# Side-chain replacements in a nanobody designed against GrlR

The starting design is a 114-residue nanobody (VHH) directed at GrlR, a type III secretion system negative regulator from Propionispira. Nothing here was measured in a lab: the structures and the effect of each replacement all come from computer prediction.

Target sequence: MEKSLWSVDFHSHDLSFGSGIVAFIENTVVGGDLSFYYVGTYSEKNDELSATVTITQFSPGISVFGQLKECTVIITGKRENSKISFSGYVDQHPELEVVAYMEKLTNI

Starting nanobody: DVQLQESGGGLVQAGGSLRLSCAASGSVDDFAVMGWWRQAPGKEREFVARIDSDGDIELADSVKGRFTISIDSAENTLALQMNRLKPEDTAVYYCFAFKFRRYWGQGTQVTVSS

Folding the sequences together gives this model.
Amino acid sequence: MEKSLWSVDFHSHDLSFGSGIVAFIENTVVGGDLSFYYVGTYSEKNDELSATVTITQFSPGISVFGQLKECTVIITGKRENSKISFSGYVDQHPELEVVAYMEKLTNI
Amino acid sequence: DVQLQESGGGLVQAGGSLRLSCAASGSVDDFAVMGWWRQAPGKEREFVARIDSDGDIELADSVKGRFTISIDSAENTLALQMNRLKPEDTAVYYCFAFKFRRYWGQGTQVTVSS
């Protein structure tokens, strides 16, 4: 996957929706929003992505994962041109679904 | 839709071994993650082991050195080899698979007597 910057729009059936920025740099994915930063690794095969991402709170705010200040999510995504739809679950809480939509902003 | 079916559970003495298998209706090589979770009576379901499509394995600290997870592509099964079993390993063991959606088996009982 090319080095690139993407917008991300989160959905969770437990909490309010949020927005953030994500960069793909080689096999690393990094990003953040108003309250959380993201660090993880990803792989791409054809137009499918798989990633393991740790999400850590750095400022007070509403958590889409309830009271958790840090969690790891396991996600898969399907890329169509400049858009990625992905879904997954929280590693320690597989009942907690994560859904997000990403749109490419620019190459880096 | 994906169906997962566990087998190999049973009663075993402490220190013994069991091998669990999970048959999938789709190819076991097509999932992003496959793994095992367990739930003891009165407790929440807890992680045991997972293997991803790159072959990277993670085990819970409580089972490291005792349990081994593997995919058998020829038999189209996920396996969990459980050695040196302890009474604390008594639980219902669930097969788990993930690609876009989460899939769970119905579970198999493992009982370790002292």

Residues are numbered sequentially along each chain, rather than by an antibody numbering scheme.

The nanobody lays its CDR3 loop across strands of the target. In that loop, Phe96 rests against the target's Tyr89, while Phe98 covers the target's Ile74 to Thr76 and Ser87 to Tyr89. Phe100 lies over the target's Glu48 and Thr76 to Lys78, with backbone hydrogen bonds to Thr76 and Ser87. The binder's Lys99 forms a salt bridge with the target's Glu48, and its Arg102 reaches the target's Tyr89, Pro94, Glu95 and Glu97.

From CDR2, Arg50 leans on the target's Ile74 and pairs with its Asp91. The framework meets a target loop, with the binder's Trp37 against Gln92 and Pro94, and its Trp104 against Pro94. Each mutant is built on the running best and compared with it, beginning with this design.

## 1. F31L

Introducing F31L into the binder lowers its predicted affinity for the target. Position 31 is in CDR1, and neither phenylalanine nor leucine makes lasting contact with the target there, so the contacts do not explain the loss. The ring may help shape the binder's own loop. The starting design remains the running best.

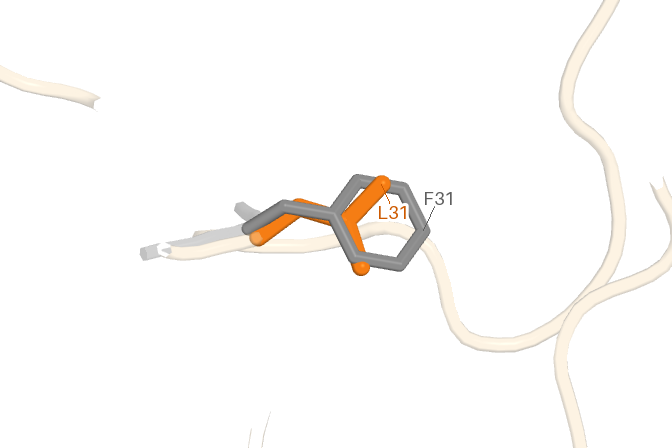
F31L, with the old side chain in gray and the new one in orange; target residues, blue in these close-ups, are too distant to appear here. In every panel, a dashed line is a polar contact in that particular model; the description keeps to bonds found in a majority of the models.

## 2. R50W

For R50W, predicted binding to the target is much lower. The binder's Arg50 does two jobs, laying its hydrocarbon stem against the target's Ile74 and offering its charged tip to Asp91. With tryptophan, the complex cannot be modelled reliably. A rigid, neutral ring cannot form the salt bridge and may also be too bulky for the space. Arg50 stays.

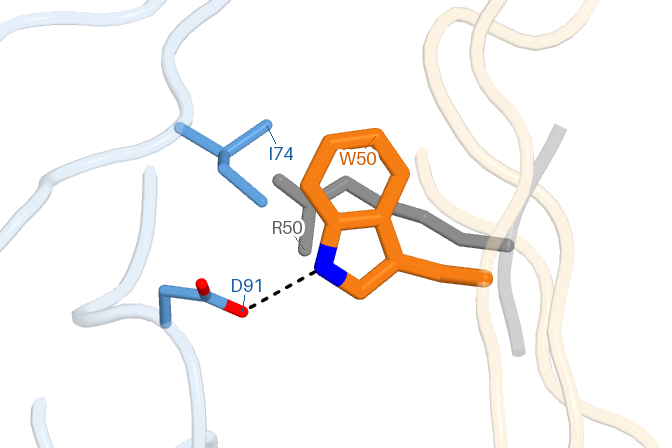
R50W beside the target's Ile74 and Asp91.

## 3. F100I

Bearing the F100I substitution, the binder is predicted to bind the target far less strongly. Phe100 spreads over the target's Glu48, Thr76, Gly77 and Lys78, whereas the isoleucine mutant finds no dependable placement. Glycine has no side chain, so Gly77 probably leaves a shallow patch that suits a flat ring better than a short, branched group. Phe100 is retained.

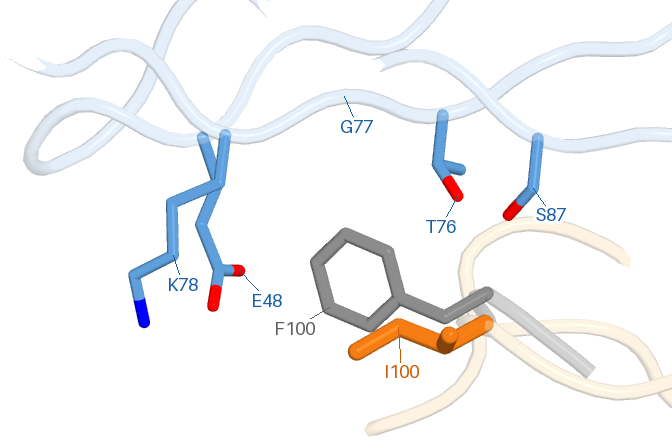
F100I with the target's Glu48, Thr76, Gly77, Lys78 and Ser87.

## 4. R102L

After R102L, the binder is expected to hold on to the target about as tightly as the running best does. Arg102, in CDR3, lies against the target's Tyr89 and Glu97 and hydrogen-bonds to the backbone of Pro94 and Glu95. Leucine gives up those bonds and nestles against Tyr89 and Pro94, while the binder's Phe96 loses its contact with Tyr89. Nonpolar contact seems to make up roughly for what is lost. The replacement is not carried forward.

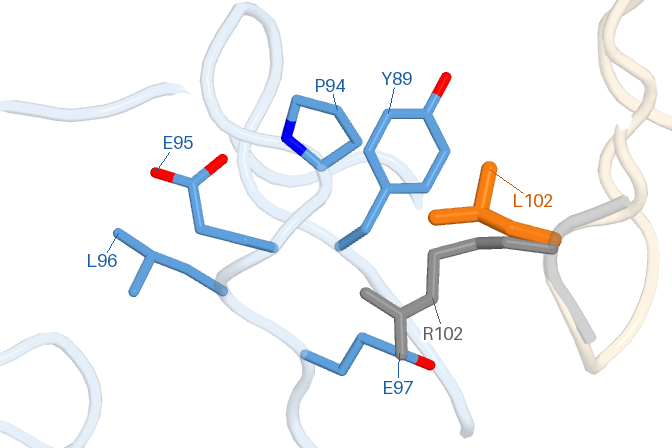
R102L near the target's Tyr89, Pro94, Glu95 and Glu97.

## 5. R102K

The R102K variant should, by prediction, bind the target more tightly than the running best. Lysine keeps arginine's contacts with the target's Tyr89 and Glu97 and its hydrogen bond to the Pro94 backbone. It drops the bond to Glu95 but gains a salt bridge with Glu97. Both residues are positive, so the advantage probably lies in where the shorter lysine places its charge. This mutant becomes the running best.

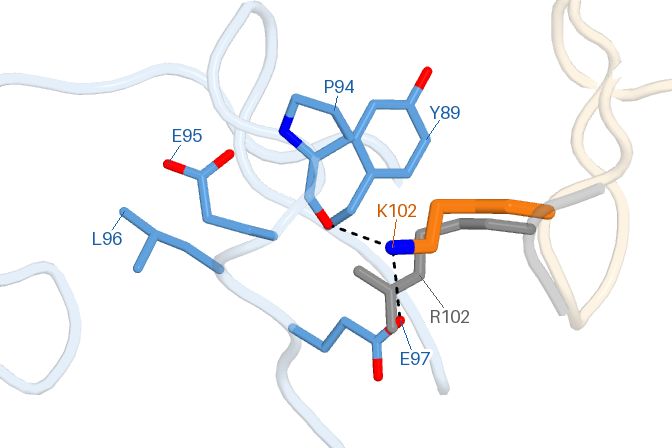
R102K near the target's Tyr89, Pro94, Glu95 and Glu97.

## 6. D30P and F100Y

For the variant with D30P and F100Y, the computed binding affinity declines. Position 30, in CDR1, has no persistent contact with the target as either aspartate or proline. Tyr100 preserves the backbone hydrogen bonds to the target's Thr76 and Ser87 and still covers Thr76 and Gly77, but it touches Lys78 instead of Glu48. The binder's Lys102 also gains contact with the target's Pro94.

Proline could distort CDR1, or the added hydroxyl could fit poorly, and this mutant cannot separate the two. Neither replacement is kept.

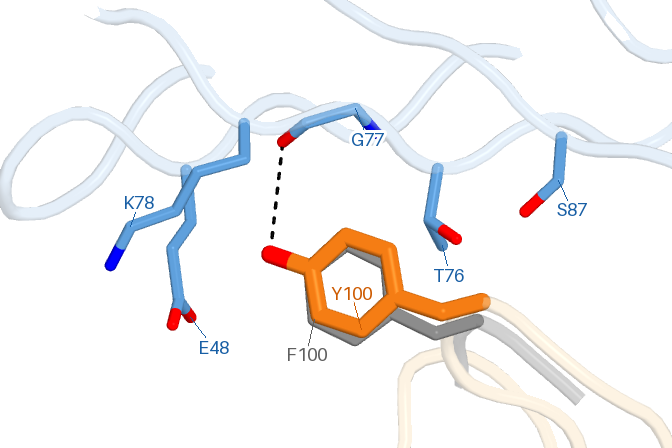
F100Y with the target's Glu48, Thr76, Gly77, Lys78 and Ser87.

## 7. V33A

Introducing V33A into the binder raises its predicted affinity for the target. Val33, in CDR1, presses against the target's Ile74, while alanine only grazes Ile74 and Tyr89. New polar contacts appear nearby: the binder's Asp30 forms a salt bridge with the target's Lys45, and its Asp52 and Asp54 hydrogen-bond to the target's Thr52 and Thr41, respectively. Trimming the side chain plausibly lets CDR1 and CDR2 settle closer to the target. Ala33 joins Lys102 in the running best.

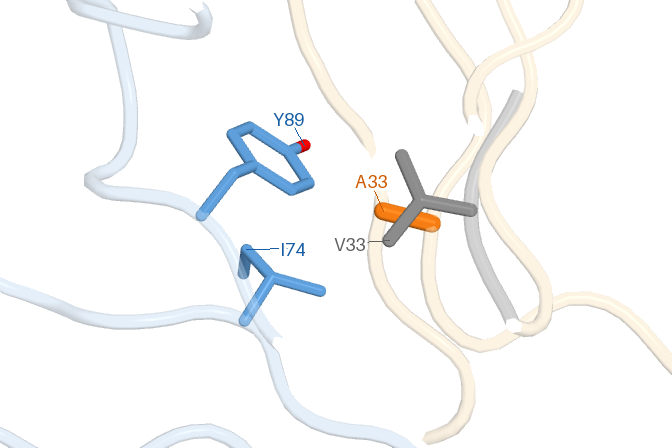
V33A facing the target's Ile74 and Tyr89.

## 8. F96L

For F96L, predicted binding to the target is sharply lower. The ring of the binder's Phe96 rests against the target's Tyr89, which leucine scarcely reaches. The binder's Arg50 and Lys102 gain contact with the target's Asp91 and Tyr89, respectively, without making up the difference. A hydrophobic side chain alone appears insufficient without the ring's reach and flat face. Phe96 stays.

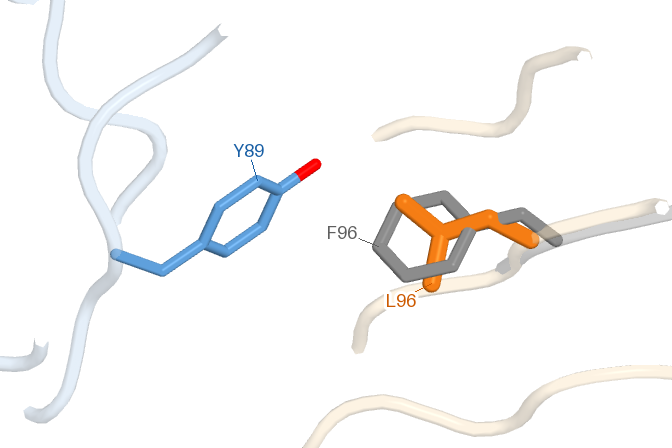
F96L next to the target's Tyr89.

## 9. A32H and K102H

Bearing the A32H and K102H substitutions, the binder is modelled to bind the target much less strongly. Ala32, in CDR1, just brushes the target's Ser50 and Ile74 to Thr76, while Lys102 engages the target's Pro94 and Glu97. The double mutant has no trustworthy bound arrangement.

Histidine may crowd position 32, and at 102 its shorter, mostly neutral side chain is unlikely to keep the salt bridge. Since leucine was tolerated at 102, lost charge seems an incomplete explanation, but neither replacement is isolated. Both are dropped.

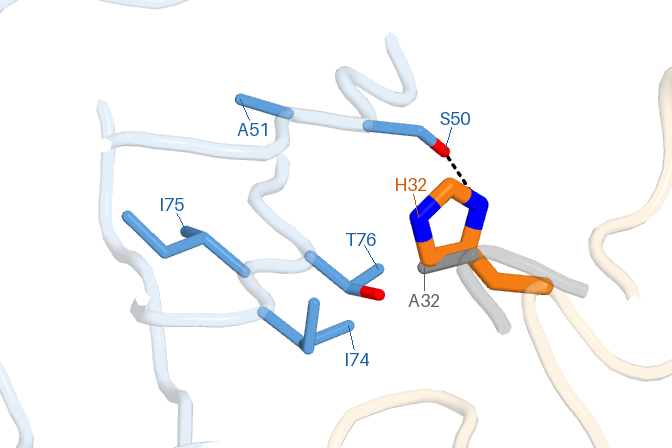
A32H beside the target's Ser50, Ala51 and Ile74 to Thr76.

## 10. A32N and E58D

After A32N and E58D, the binder is expected to hold on to the target far more loosely than the running best does. Both original residues make only glancing contact, Ala32 with the target's Ser50 and Ile74 to Thr76, and Glu58, in CDR2, with its Asp91 and Gln92. The mutant's position on the target is too uncertain to interpret. Tight space at 32 would fit both this result and the histidine one, although the shorter acid at 58 could also be responsible. The running best is unchanged.

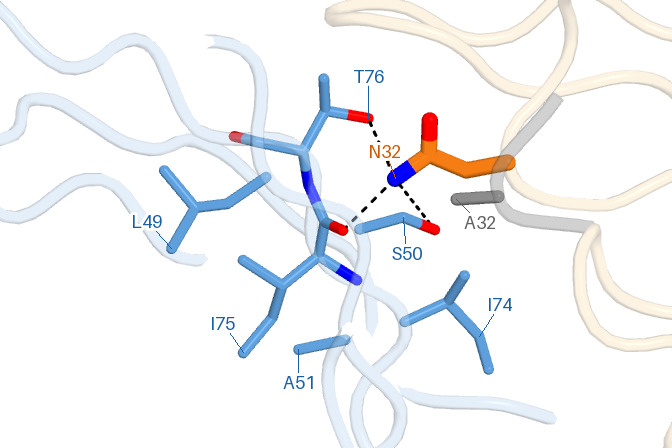
A32N beside the target's Leu49 to Ala51 and Ile74 to Thr76.

## 11. A33T

The A33T variant should bind the target much less tightly than the running best, according to the prediction. Threonine makes fuller contact with the target's Ile74 and Tyr89 than alanine does, and the binder's Arg50 gains contact with the target's Asp91. However, the hydrogen bond from the binder's Asp54 to the target's Thr41 disappears.

Threonine is branched like the original valine, so it may likewise hold the loops away, while also putting a hydroxyl against a largely nonpolar surface. More contact is not necessarily a better fit. Ala33 is retained.

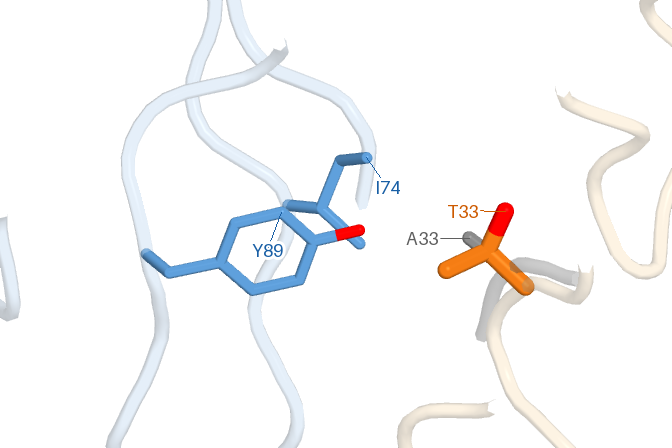
A33T facing the target's Ile74 and Tyr89.

## 12. F98T

For the F98T variant, the computed binding affinity declines steeply. The binder's Phe98 spans neighboring target strands, covering Ile74 to Thr76 on one and Gly88 and Tyr89 on the other. With threonine, no convincing complex emerges. A small polar side chain probably leaves the middle of the interface unfilled. The replacement is discarded.

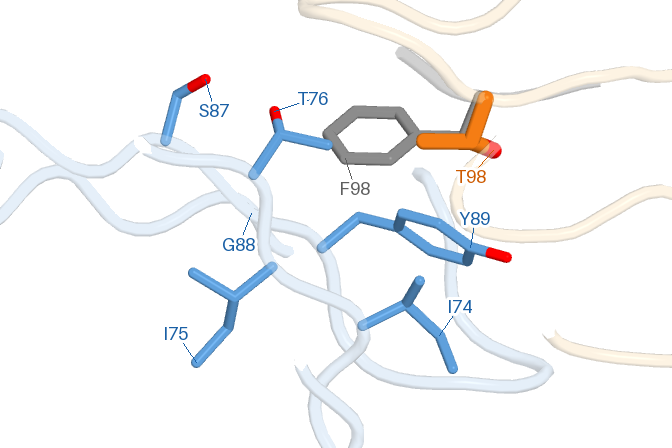
F98T, laid onto the earlier design's pose, with the target's Ile74 to Thr76 and Ser87 to Tyr89.

## 13. F100R

Introducing F100R into the binder lowers its predicted affinity for the target. Arginine forms a salt bridge with the target's Glu48, but it also brings positive charge close to the target's Lys78. Phenylalanine's cover over Thr76 to Lys78 is lost, along with the backbone hydrogen bonds to Thr76 and Ser87. The new ion pair apparently cannot repay those costs. Phe100 stays.

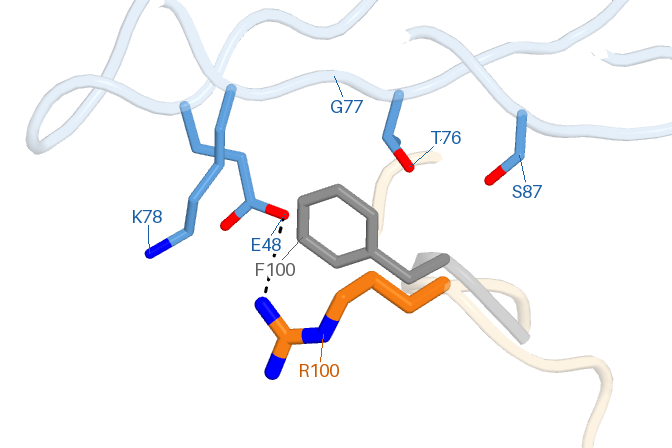
F100R with the target's Glu48, Thr76, Gly77, Lys78 and Ser87.

## 14. F98W

For F98W, predicted binding to the target is higher. Tryptophan gives up phenylalanine's contact with the target's Ile74 and Ile75 and lies over Ser87, Gly88, Tyr89 and Glu97. It also hydrogen-bonds to Thr76 and to the backbone of Ser87. Elsewhere, the binder's Ala33 gains contact with the target's Tyr89, and the binder's Phe96 comes against the target's Pro94 as Lys102 eases off it.

The site seems to reward a broad ring that can also donate a hydrogen bond, which fits the loss seen with threonine. Trp98 enters the running best.

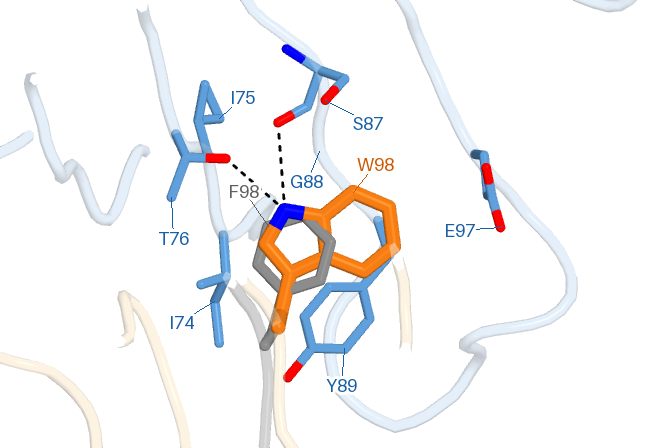
F98W with the target's Ile74 to Thr76, Ser87 to Tyr89 and Glu97.

## 15. F96V

Bearing the F96V substitution, the binder is predicted to bind the target far less strongly. Phe96 now touches both Tyr89 and Pro94 of the target, and the valine mutant cannot be placed with confidence. Valine is shorter still than leucine, and together the two results suggest that this gap needs the full ring. Phe96 is retained.

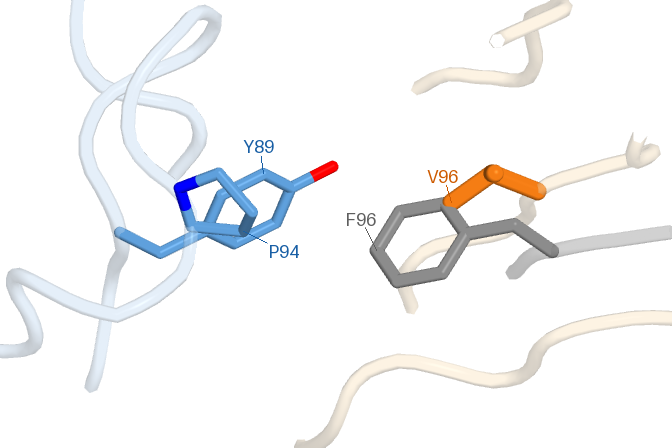
F96V near the target's Tyr89 and Pro94.

## 16. R50M

After R50M, the binder is expected to hold on to the target much more loosely than the running best does. Arginine's contact with the target's Ile74 and its salt bridge with Asp91 vanish, and the binder shifts, leaving methionine just skimming the target's His11. The binder's Ala33 loses the target's Ile74 and Tyr89, and the binder's Asp52 loses its hydrogen bond to the target's Thr52.

Methionine is long and flexible like arginine but, like tryptophan, uncharged. The salt bridge therefore probably helps fix the binder's orientation. Arg50 stays.

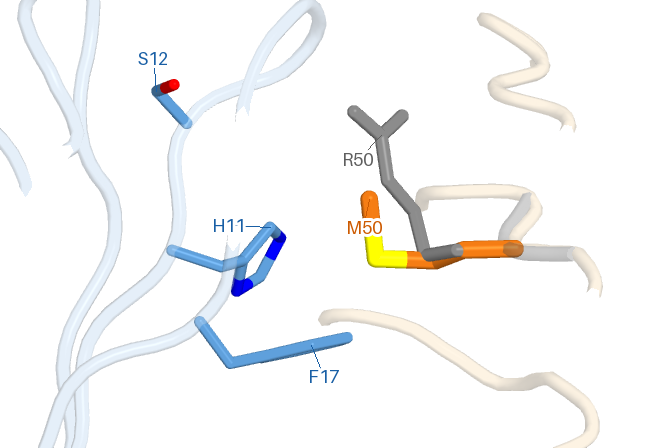
R50M, with the old binder laid onto the new pose, near the target's His11, Ser12 and Phe17.

## 17. A32S and D52T

The variant with A32S and D52T should, by prediction, bind the target more tightly than the running best. Where the binder's Ala32 made only faint contact, serine hydrogen-bonds to the target's Ser50 and Thr76 and to the backbone of Ile75. In CDR2, the threonine that replaces Asp52 loses the hydrogen bond to the target's Thr52 and only lightly touches that residue and Ile74.

A hydroxyl small enough for a tight, polar spot is a plausible source of the gain, but no mutant separates the two replacements. Both are carried forward.

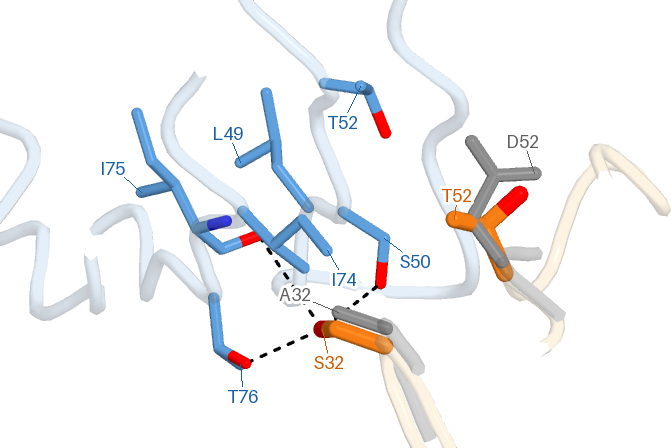
A32S and D52T with the target's Leu49, Ser50, Thr52 and Ile74 to Thr76.

## The best design overall

The best design combines A32S, V33A, D52T, F98W and R102K. It is predicted to bind far better than the starting nanobody, and its interface is modelled with confidence.

Final nanobody: DVQLQESGGGLVQAGGSLRLSCAASGSVDDFSAMGWWRQAPGKEREFVARITSDGDIELADSVKGRFTISIDSAENTLALQMNRLKPEDTAVYYCFAWKFRKYWGQGTQVTVSS

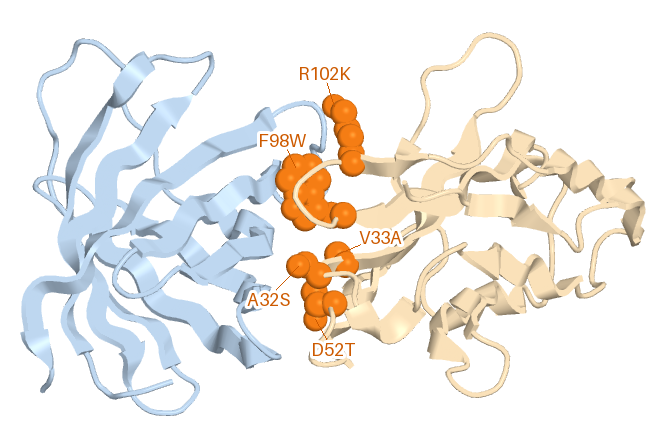
The whole final complex, with the target in pale blue, the binder in pale orange and the side chains that differ from the start as orange spheres.

## What this target wants from a binder

The predictions favor an aromatic core in CDR3: Phe96 against the target's Tyr89 and Pro94, Trp98 across its Ser87 to Tyr89, and Phe100 over its Thr76 to Lys78. Every non-aromatic replacement tried at these positions fares worse.

Around that core, they favor well-placed charges, above all the binder's Arg50 opposite the target's Asp91. Lysine is preferred at 102, opposite the target's Glu97, though leucine does about as well as arginine there. The final model also has salt bridges from the binder's Lys99 and Asp30 to the target's Glu48 and Lys45, respectively, and framework residues Trp37, Phe47 and Trp104 against the target's loop at Gln92 and Pro94. None of these contacts is tested on its own.

In CDR1, the predictions favor alanine at 33 and, together with threonine at 52 in CDR2, serine at 32. They also prefer Phe31 to leucine, despite its lack of steady target contact. They argue against losing the charge at 50, branched side chains at 33, positive charge at 100 beside the target's Lys78 and, less certainly, anything bulky at 32.